Side-chain changes in a minibinder against ribosomal protein uL23

A phenylalanine sat on a strand in the middle of this site, with lysines, arginines and glutamates around it. The target was large ribosomal subunit protein uL23 from Nitrososphaeria, possibly a single domain of it, and the binder was a 92-residue miniprotein.

Target: MSKEIDDNIHSIILRPYITEKTFNLIEKENKLTFIVADSASKKDVSEAIKTMYEGNVKEVNIFRTIQGKKAIIRFVKDDEARQLATRLGLV

Starting binder: SRIFEDILLMFEDLFRNFLKLLDGGSFFSDDDDDDLTEDFIDDLEFGIDDFLDYVREVLQSAGFSPEEREEISYFRRMARYFKRVLRLLKRR

A model of the two together, with the target as the first chain:
Amino acid sequence: MSKEIDDNIHSIILRPYITEKTFNLIEKENKLTFIVADSASKKDVSEAIKTMYEGNVKEVNIFRTIQGKKAIIRFVKDDEARQLATRLGLV
Amino acid sequence: SRIFEDILLMFEDLFRNFLKLLDGGSFFSDDDDDDLTEDFIDDLEFGIDDFLDYVREVLQSAGFSPEEREEISYFRRMARYFKRVLRLLKRR
Repeated sequence: MSKEIDDNIHSIILRPYITEKTFNLIEKENKLTFIVADSASKKDVSEAIKTMYEGNVKEVNIFRTIQGKKAIIRFVKDDEARQLATRLGLV
Repeated sequence: SRIFEDILLMFEDLFRNFLKLLDGGSFFSDDDDDDLTEDFIDDLEFGIDDFLDYVREVLQSAGFSPEEREEISYFRRMARYFKRVLRLLKRR
């Protein structure tokens, strides 16, 4: 466990970030927001979402905030962000 | 202080992303290239709001040196300016 690549991928996505505003992103723009590891790149986040949730990622934008590094992820398939959020119990 | 360093890193990140907007051709008047520009503007505005909310709260409670307070005040003014520019860009 201490040296496996899977540990690195699972440590990229820390937690979902749901607020009134990010809920609107889910509904209106097909985007889901996560807090990610400080070391995560756009590529790392995209790969982690694909691996952990089987999500089809179209675009990732990352910003530093007080809650940590925040990734806003747009999905390829319509309504995919809401479907994933539902599966995760976020909505 | 560590709180000040966090604020500095957050502002530097916002500034870098704002420069990407200016450098990436989001000012093309007739370009419908892709939604990257539209998504990036909305996402960046979200990040600016988070920054402004955090700074407002910590200025009330945290002990900053006079020099740190002046720097933070400058960051707030710049972030508000970035937000105003972003909102103008969204008015198509």

No affinity was measured here, so every structure and outcome is a prediction. Each trial made one change to the template, meaning the best design up to that point. Changed residues always belong to the binder.

Trial 1 was D50N, in the binder's second helix, where the aspartate formed a salt bridge with target K70. It was flagged as probably looser than the template in the prediction, and no reliable pose emerged. Asparagine keeps roughly the same shape without the charge, which suggested that the charge mattered.

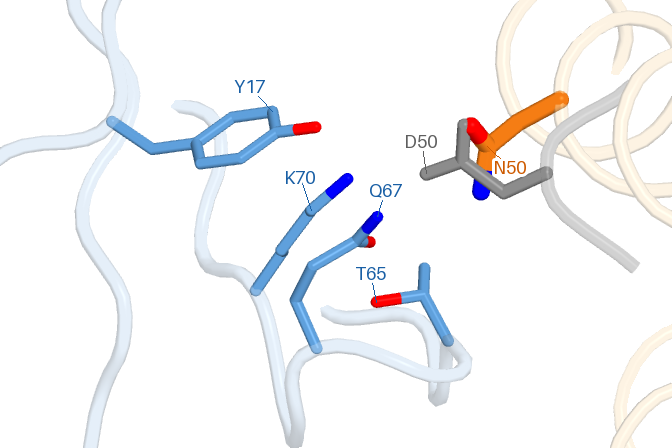
D50N near target Y17, T65, Q67 and K70, with the old side chain gray, the new one orange and target residues blue. The close-ups each come from a single predicted structure, whose polar contacts are dashed; the description keeps to bonds found in a majority of the models.

Trial 2, D13W, moved to the first helix, where D13 lay against target R64 and hydrogen-bonded to its backbone. Carrying tryptophan, the binder had a weaker predicted interaction, and its placement became uncertain. A large, neutral ring was presumably a poor substitute for a compact acid beside arginine.

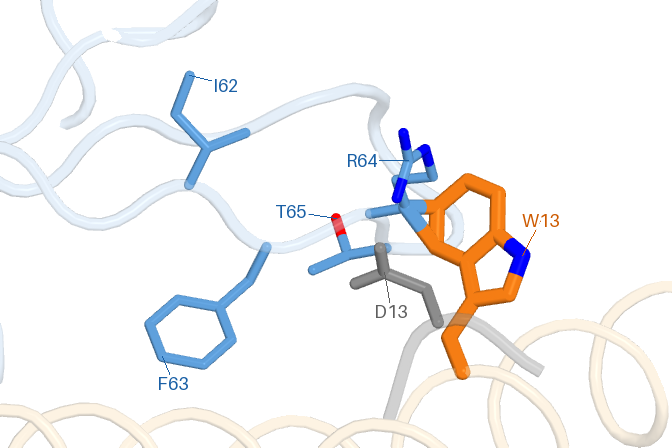
D13W with target I62, F63, R64 and T65.

Trial 3 tried D50S at the salt bridge to target K70. The model showed a loss in affinity and could not settle on a complex. Serine can hydrogen-bond, but it is short and uncharged, and apparently could not replace the ion pair.

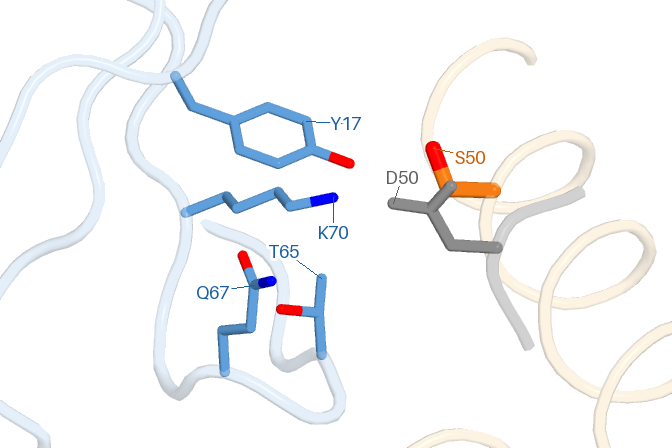
D50S with target Y17, T65, Q67 and K70.

Trial 4, D50A, cut the same partner of target K70 back to a methyl group. The computed verdict was reduced binding, again without a trustworthy pose. Alanine favors helices, yet it fared as the other neutral replacements had, pointing to the missing charge as their shared problem.

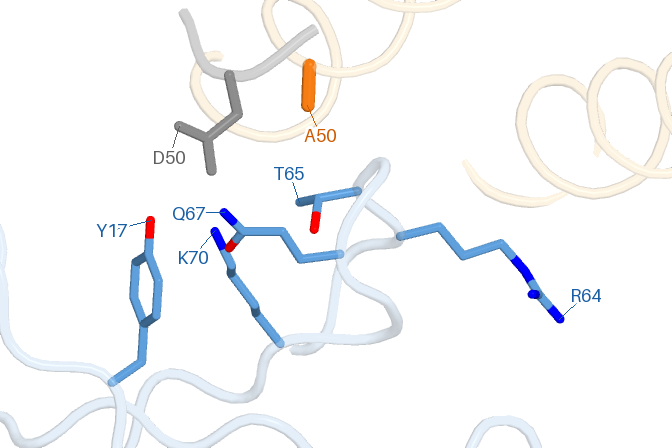
D50A with target Y17, R64, T65, Q67 and K70.

Trial 5 was D49Q, next door in the second helix, where the aspartate only grazed target K21. Predicted binding was essentially flat, and the template stayed. Glutamine brushed K21 just as lightly, so this charge seemed to contribute little.

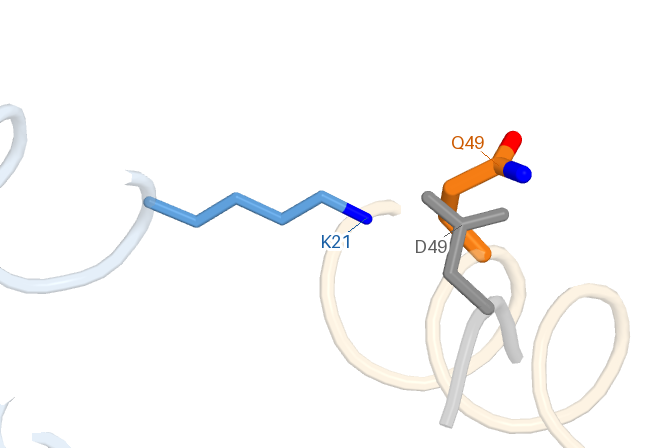
D49Q beside target K21.

Trial 6 was D43Y. This second-helix aspartate made a salt bridge with target K31, hydrogen-bonded to N61 and nestled against N61, F63 and I72. The variant was modelled as probably looser than the template, with no dependable pose. Tyrosine removed the charge and may also have crowded the spot.

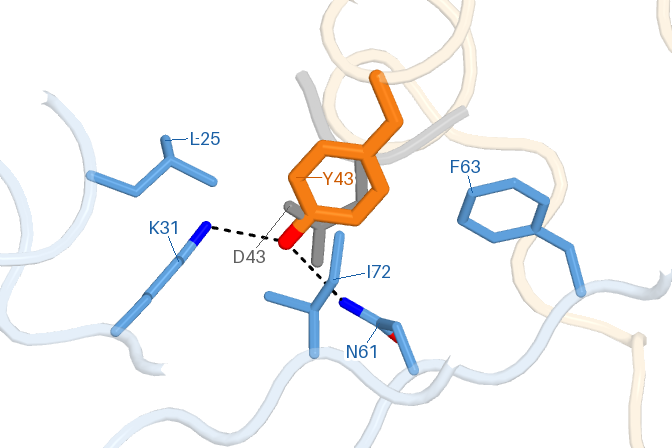
D43Y among target L25, K31, N61, F63 and I72.

Trial 7, D43V, put a small hydrophobic side chain in place of that link to target K31 and N61. The computed interaction was weaker, and the docking was unresolved. Since both small and large replacements lost, the likelier explanation was the missing carboxylate, despite the greasy neighbors F63 and I72.

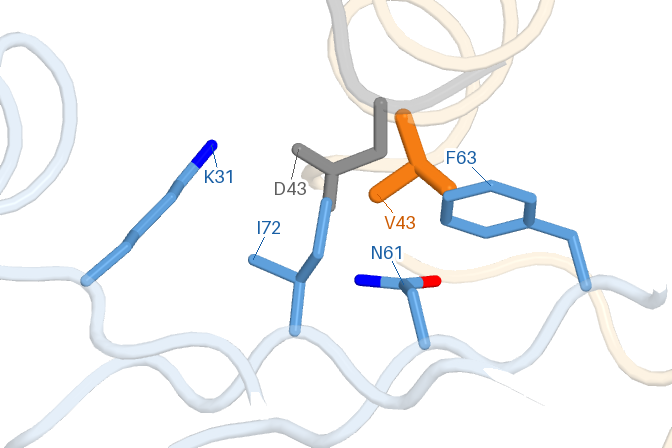
D43V among target K31, N61, F63 and I72.

Trial 8 was D39Y, at the start of the second helix. D39 rested on target K31 and formed salt bridges with K31 and R74, but also sat near the like charges of E29 and E59. Affinity was predicted to fall, and no convincing complex formed. Tyrosine gave up both bridges and was perhaps too bulky.

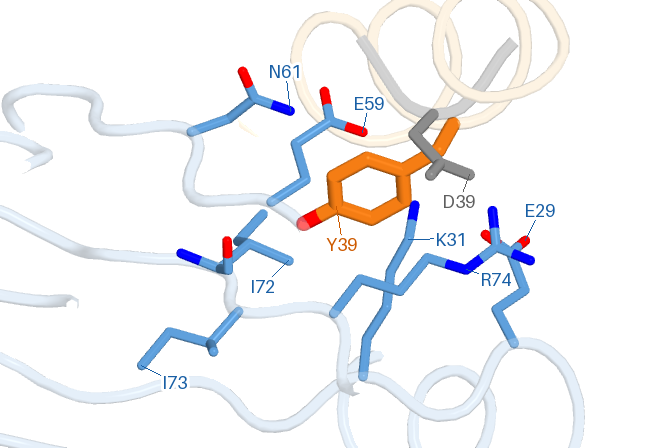
D39Y laid onto the earlier design's pose, with target E29, K31, E59, N61 and R74.

Trial 9, D39S, placed serine amid those same mixed charges. The predicted verdict was improved binding, and this became the template. S39 hydrogen-bonded to target K31 and E59, lay against E59 and bonded to it through the backbone too. A small, neutral hydroxyl plausibly suited both charges while avoiding repulsion, although binder D43 now came close to target E29.

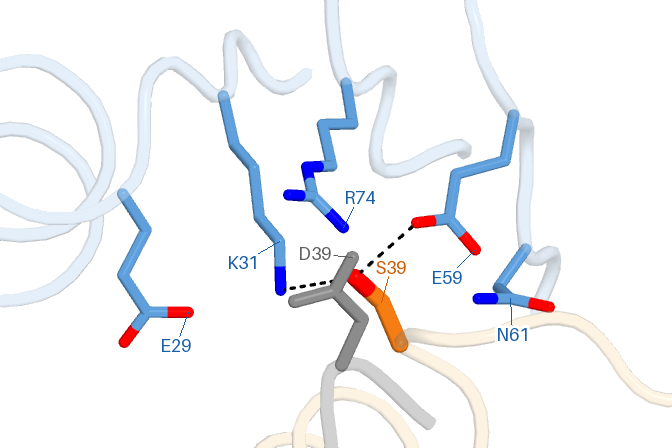
D39S with target E29, K31, E59, N61 and R74.

Trial 10 was D13S, shortening the residue that leaned on target R64 and bonded to its backbone. Predicted binding was down. Serine kept the hydrogen bond but lost the packing, and binder S39 no longer rested on target E59. The hydrogen bond alone was apparently insufficient.

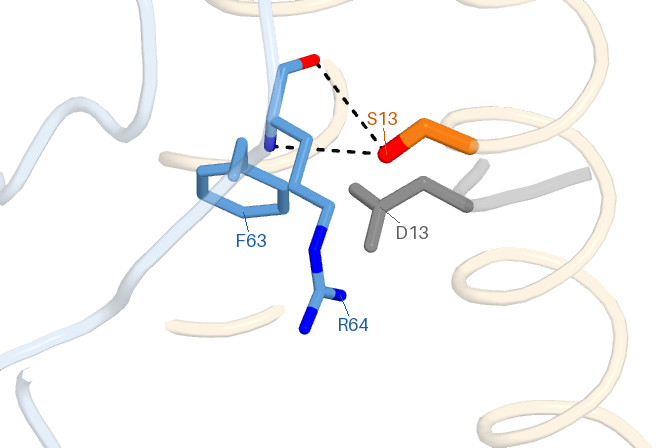
D13S with target F63 and R64.

Trial 11, D33E, lengthened a residue in the binder's loop that skimmed target K42 and K43. It was computed to be about indistinguishable from the template and was not kept. Glutamate found no lasting partner, so there was probably little to gain or lose.

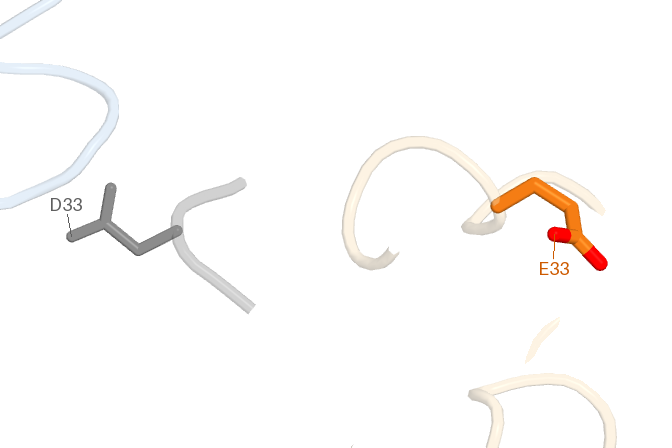
D33E with the old binder laid onto the new pose and no target residue near enough to draw.

Trial 12 was S39R, replacing the serine that bonded to target K31 and E59. The predicted interaction was far weaker than the template's, and the pose could not be trusted. Arginine might have paired with E59, but it likely brought too much bulk, as tyrosine had, along with positive charge near K31 and R74.

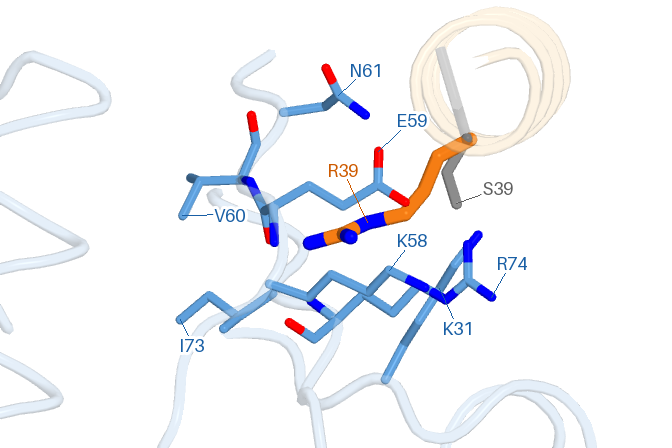
S39R laid onto the earlier design's pose, with target K31, K58, E59, N61 and R74.

Trial 13, D49P, returned to the position with only a glancing contact to target K21. The model showed a large loss in affinity and no credible pose. Glutamine had been tolerated, so the probable cause was proline, which lacks a backbone NH, disrupting the helix that carried D43 and D50.

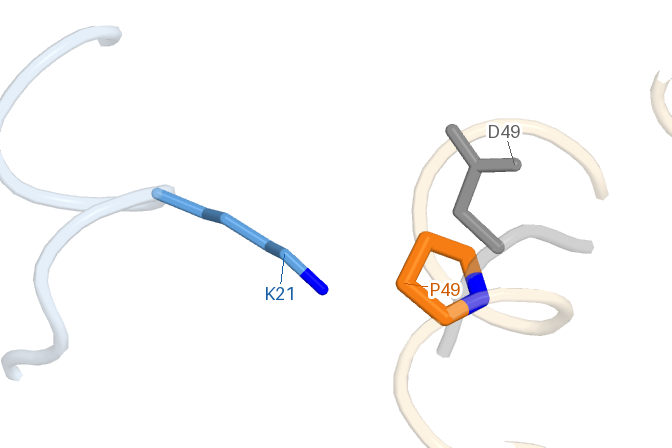
D49P beside target K21.

Trial 14 was T37N, in the loop leading into the second helix. The threonine touched target E59 and hydrogen-bonded to E59 and N61. The computed verdict was improved binding, so T37N joined D39S in the template. Asparagine still touched E59 and bonded to N61, but traded the E59 bond for one to the backbone of V60, while binder S39 stopped packing against E59. The amide may have matched the strand's edge better.

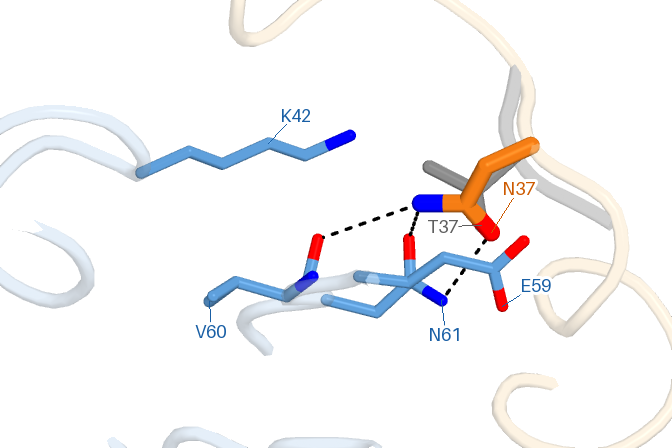
T37N with target K42, E59, V60 and N61.

Trial 15, E38K, reversed a loop charge. E38 had a salt bridge with target R74 and a backbone hydrogen bond to E59, whose like charge was close by. Predicted binding went down. Lysine held no stable contact, and its neighbors shifted. Binder D33 and D35 let go of target K42, and D33 also left S41. D35 paired with R74, S39 gained a backbone bond to K31, and F40 met N61. These gains apparently did not cover the losses.

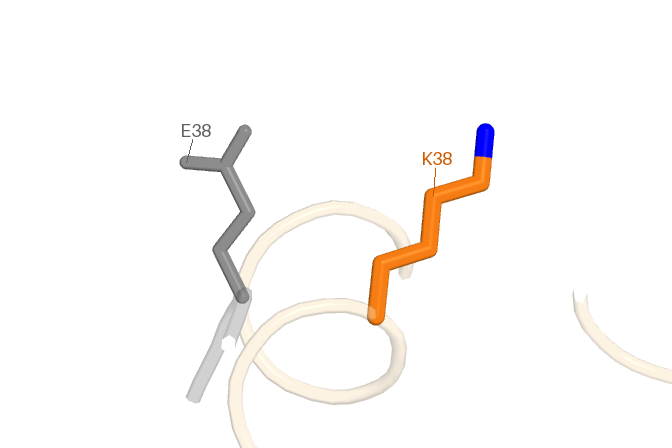
E38K with the old binder laid onto the new pose and no target residue within drawing range.

Trial 16 was D33H. In this template, D33 lay against target S41 and hydrogen-bonded to the backbone of K42. The variant was modelled as probably level with the template, which stayed. Histidine made no persistent contact, and binder D35 lost its backbone bond to K42, suggesting that these loop contacts were dispensable.

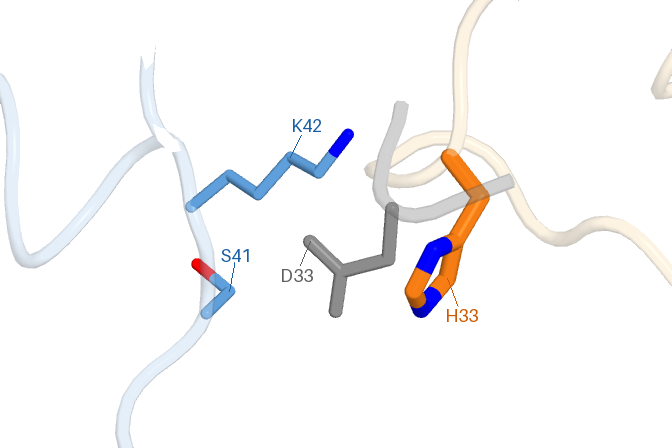
D33H near target S41 and K42.

Trial 17, F46M, changed a second-helix ring that pressed against target K21, T22, L25 and I72. With methionine, the computed interaction was stronger, and the change was carried forward. M46 touched only K21 and L25. A flexible chain may have fitted more comfortably, but the contacts alone did not explain the gain.

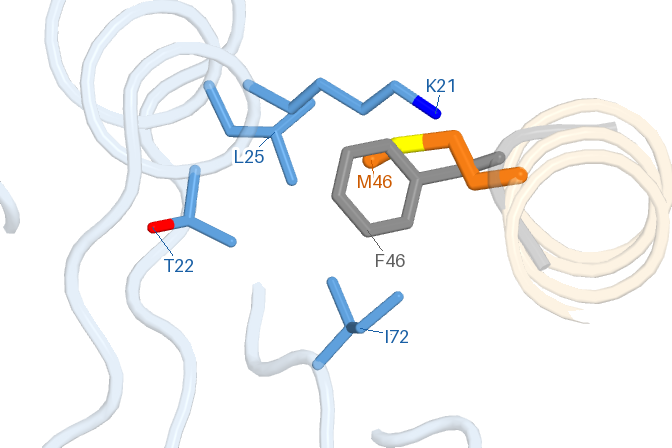
F46M with target K21, T22, L25 and I72.

Trial 18 was E38V, at the glutamate that bridged to target R74 and bonded through its backbone to E59. Affinity was predicted to drop. Valine, like lysine, had no sustained contact with the target. The R74 pairing therefore seemed worth more than relief from repulsion by E59.

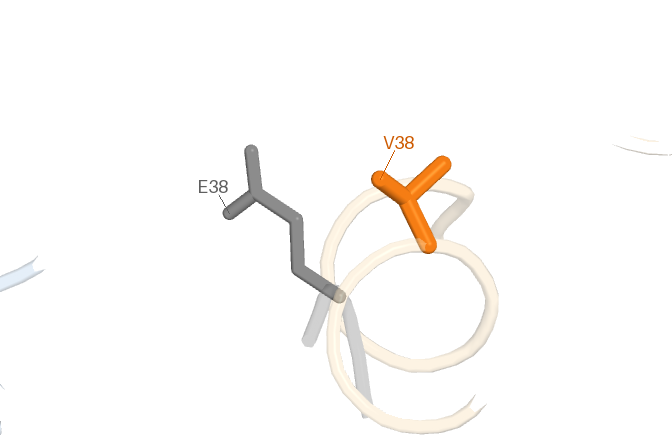
E38V with the old binder laid onto the new pose and no target residue close enough to show.

Trial 19, D13H, again replaced the aspartate resting on target R64 and bonding to its backbone. The predicted verdict was reduced binding. Histidine bonded to the backbones of both I62 and R64 and lay against F63 and R64, so the contacts did not account for the loss. All three replacements had removed a negative charge near R64, a possible common cause, although no salt bridge was seen there.

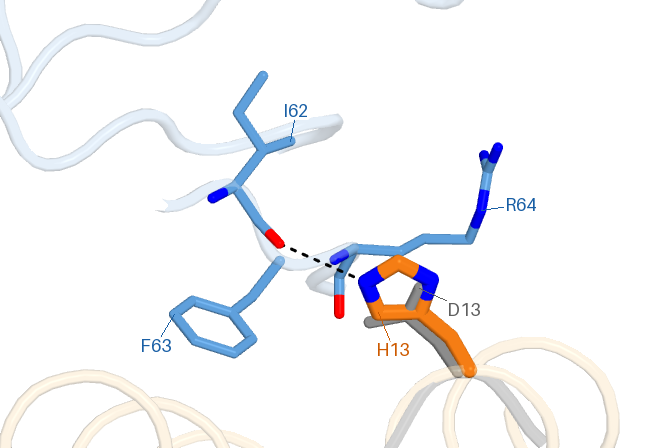
D13H with target I62, F63 and R64.

The best design was T37N+D39S+F46M. It was predicted to bind far better than the starting binder, with a confidently modelled interface.

Final binder: SRIFEDILLMFEDLFRNFLKLLDGGSFFSDDDDDDLNESFIDDLEMGIDDFLDYVREVLQSAGFSPEEREEISYFRRMARYFKRVLRLLKRR

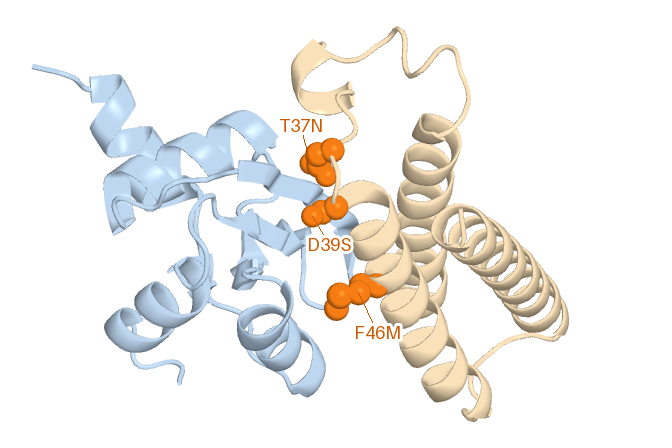
The whole final complex, target pale blue and binder pale orange, with side chains that differ from the start as orange spheres.

The predictions favored keeping acids at binder positions 50, 43 and 38, opposite target K70, K31 and R74, and aspartate at 13 beside R64. Where the target's charges were mixed, they favored small, neutral hydrogen-bonding groups: serine at 39 between K31 and E59, and asparagine at 37 along V60 and N61. Methionine was preferred to phenylalanine at 46, against K21 and L25. Binder N17 and L44 covered target F63, and M10 and Y54 met I66, though none of these was varied. Position 33 tolerated both replacements tried, and 49 accepted glutamine. The predictions argued against removing the four key acids, putting bulky side chains at 39, or placing proline within the second helix.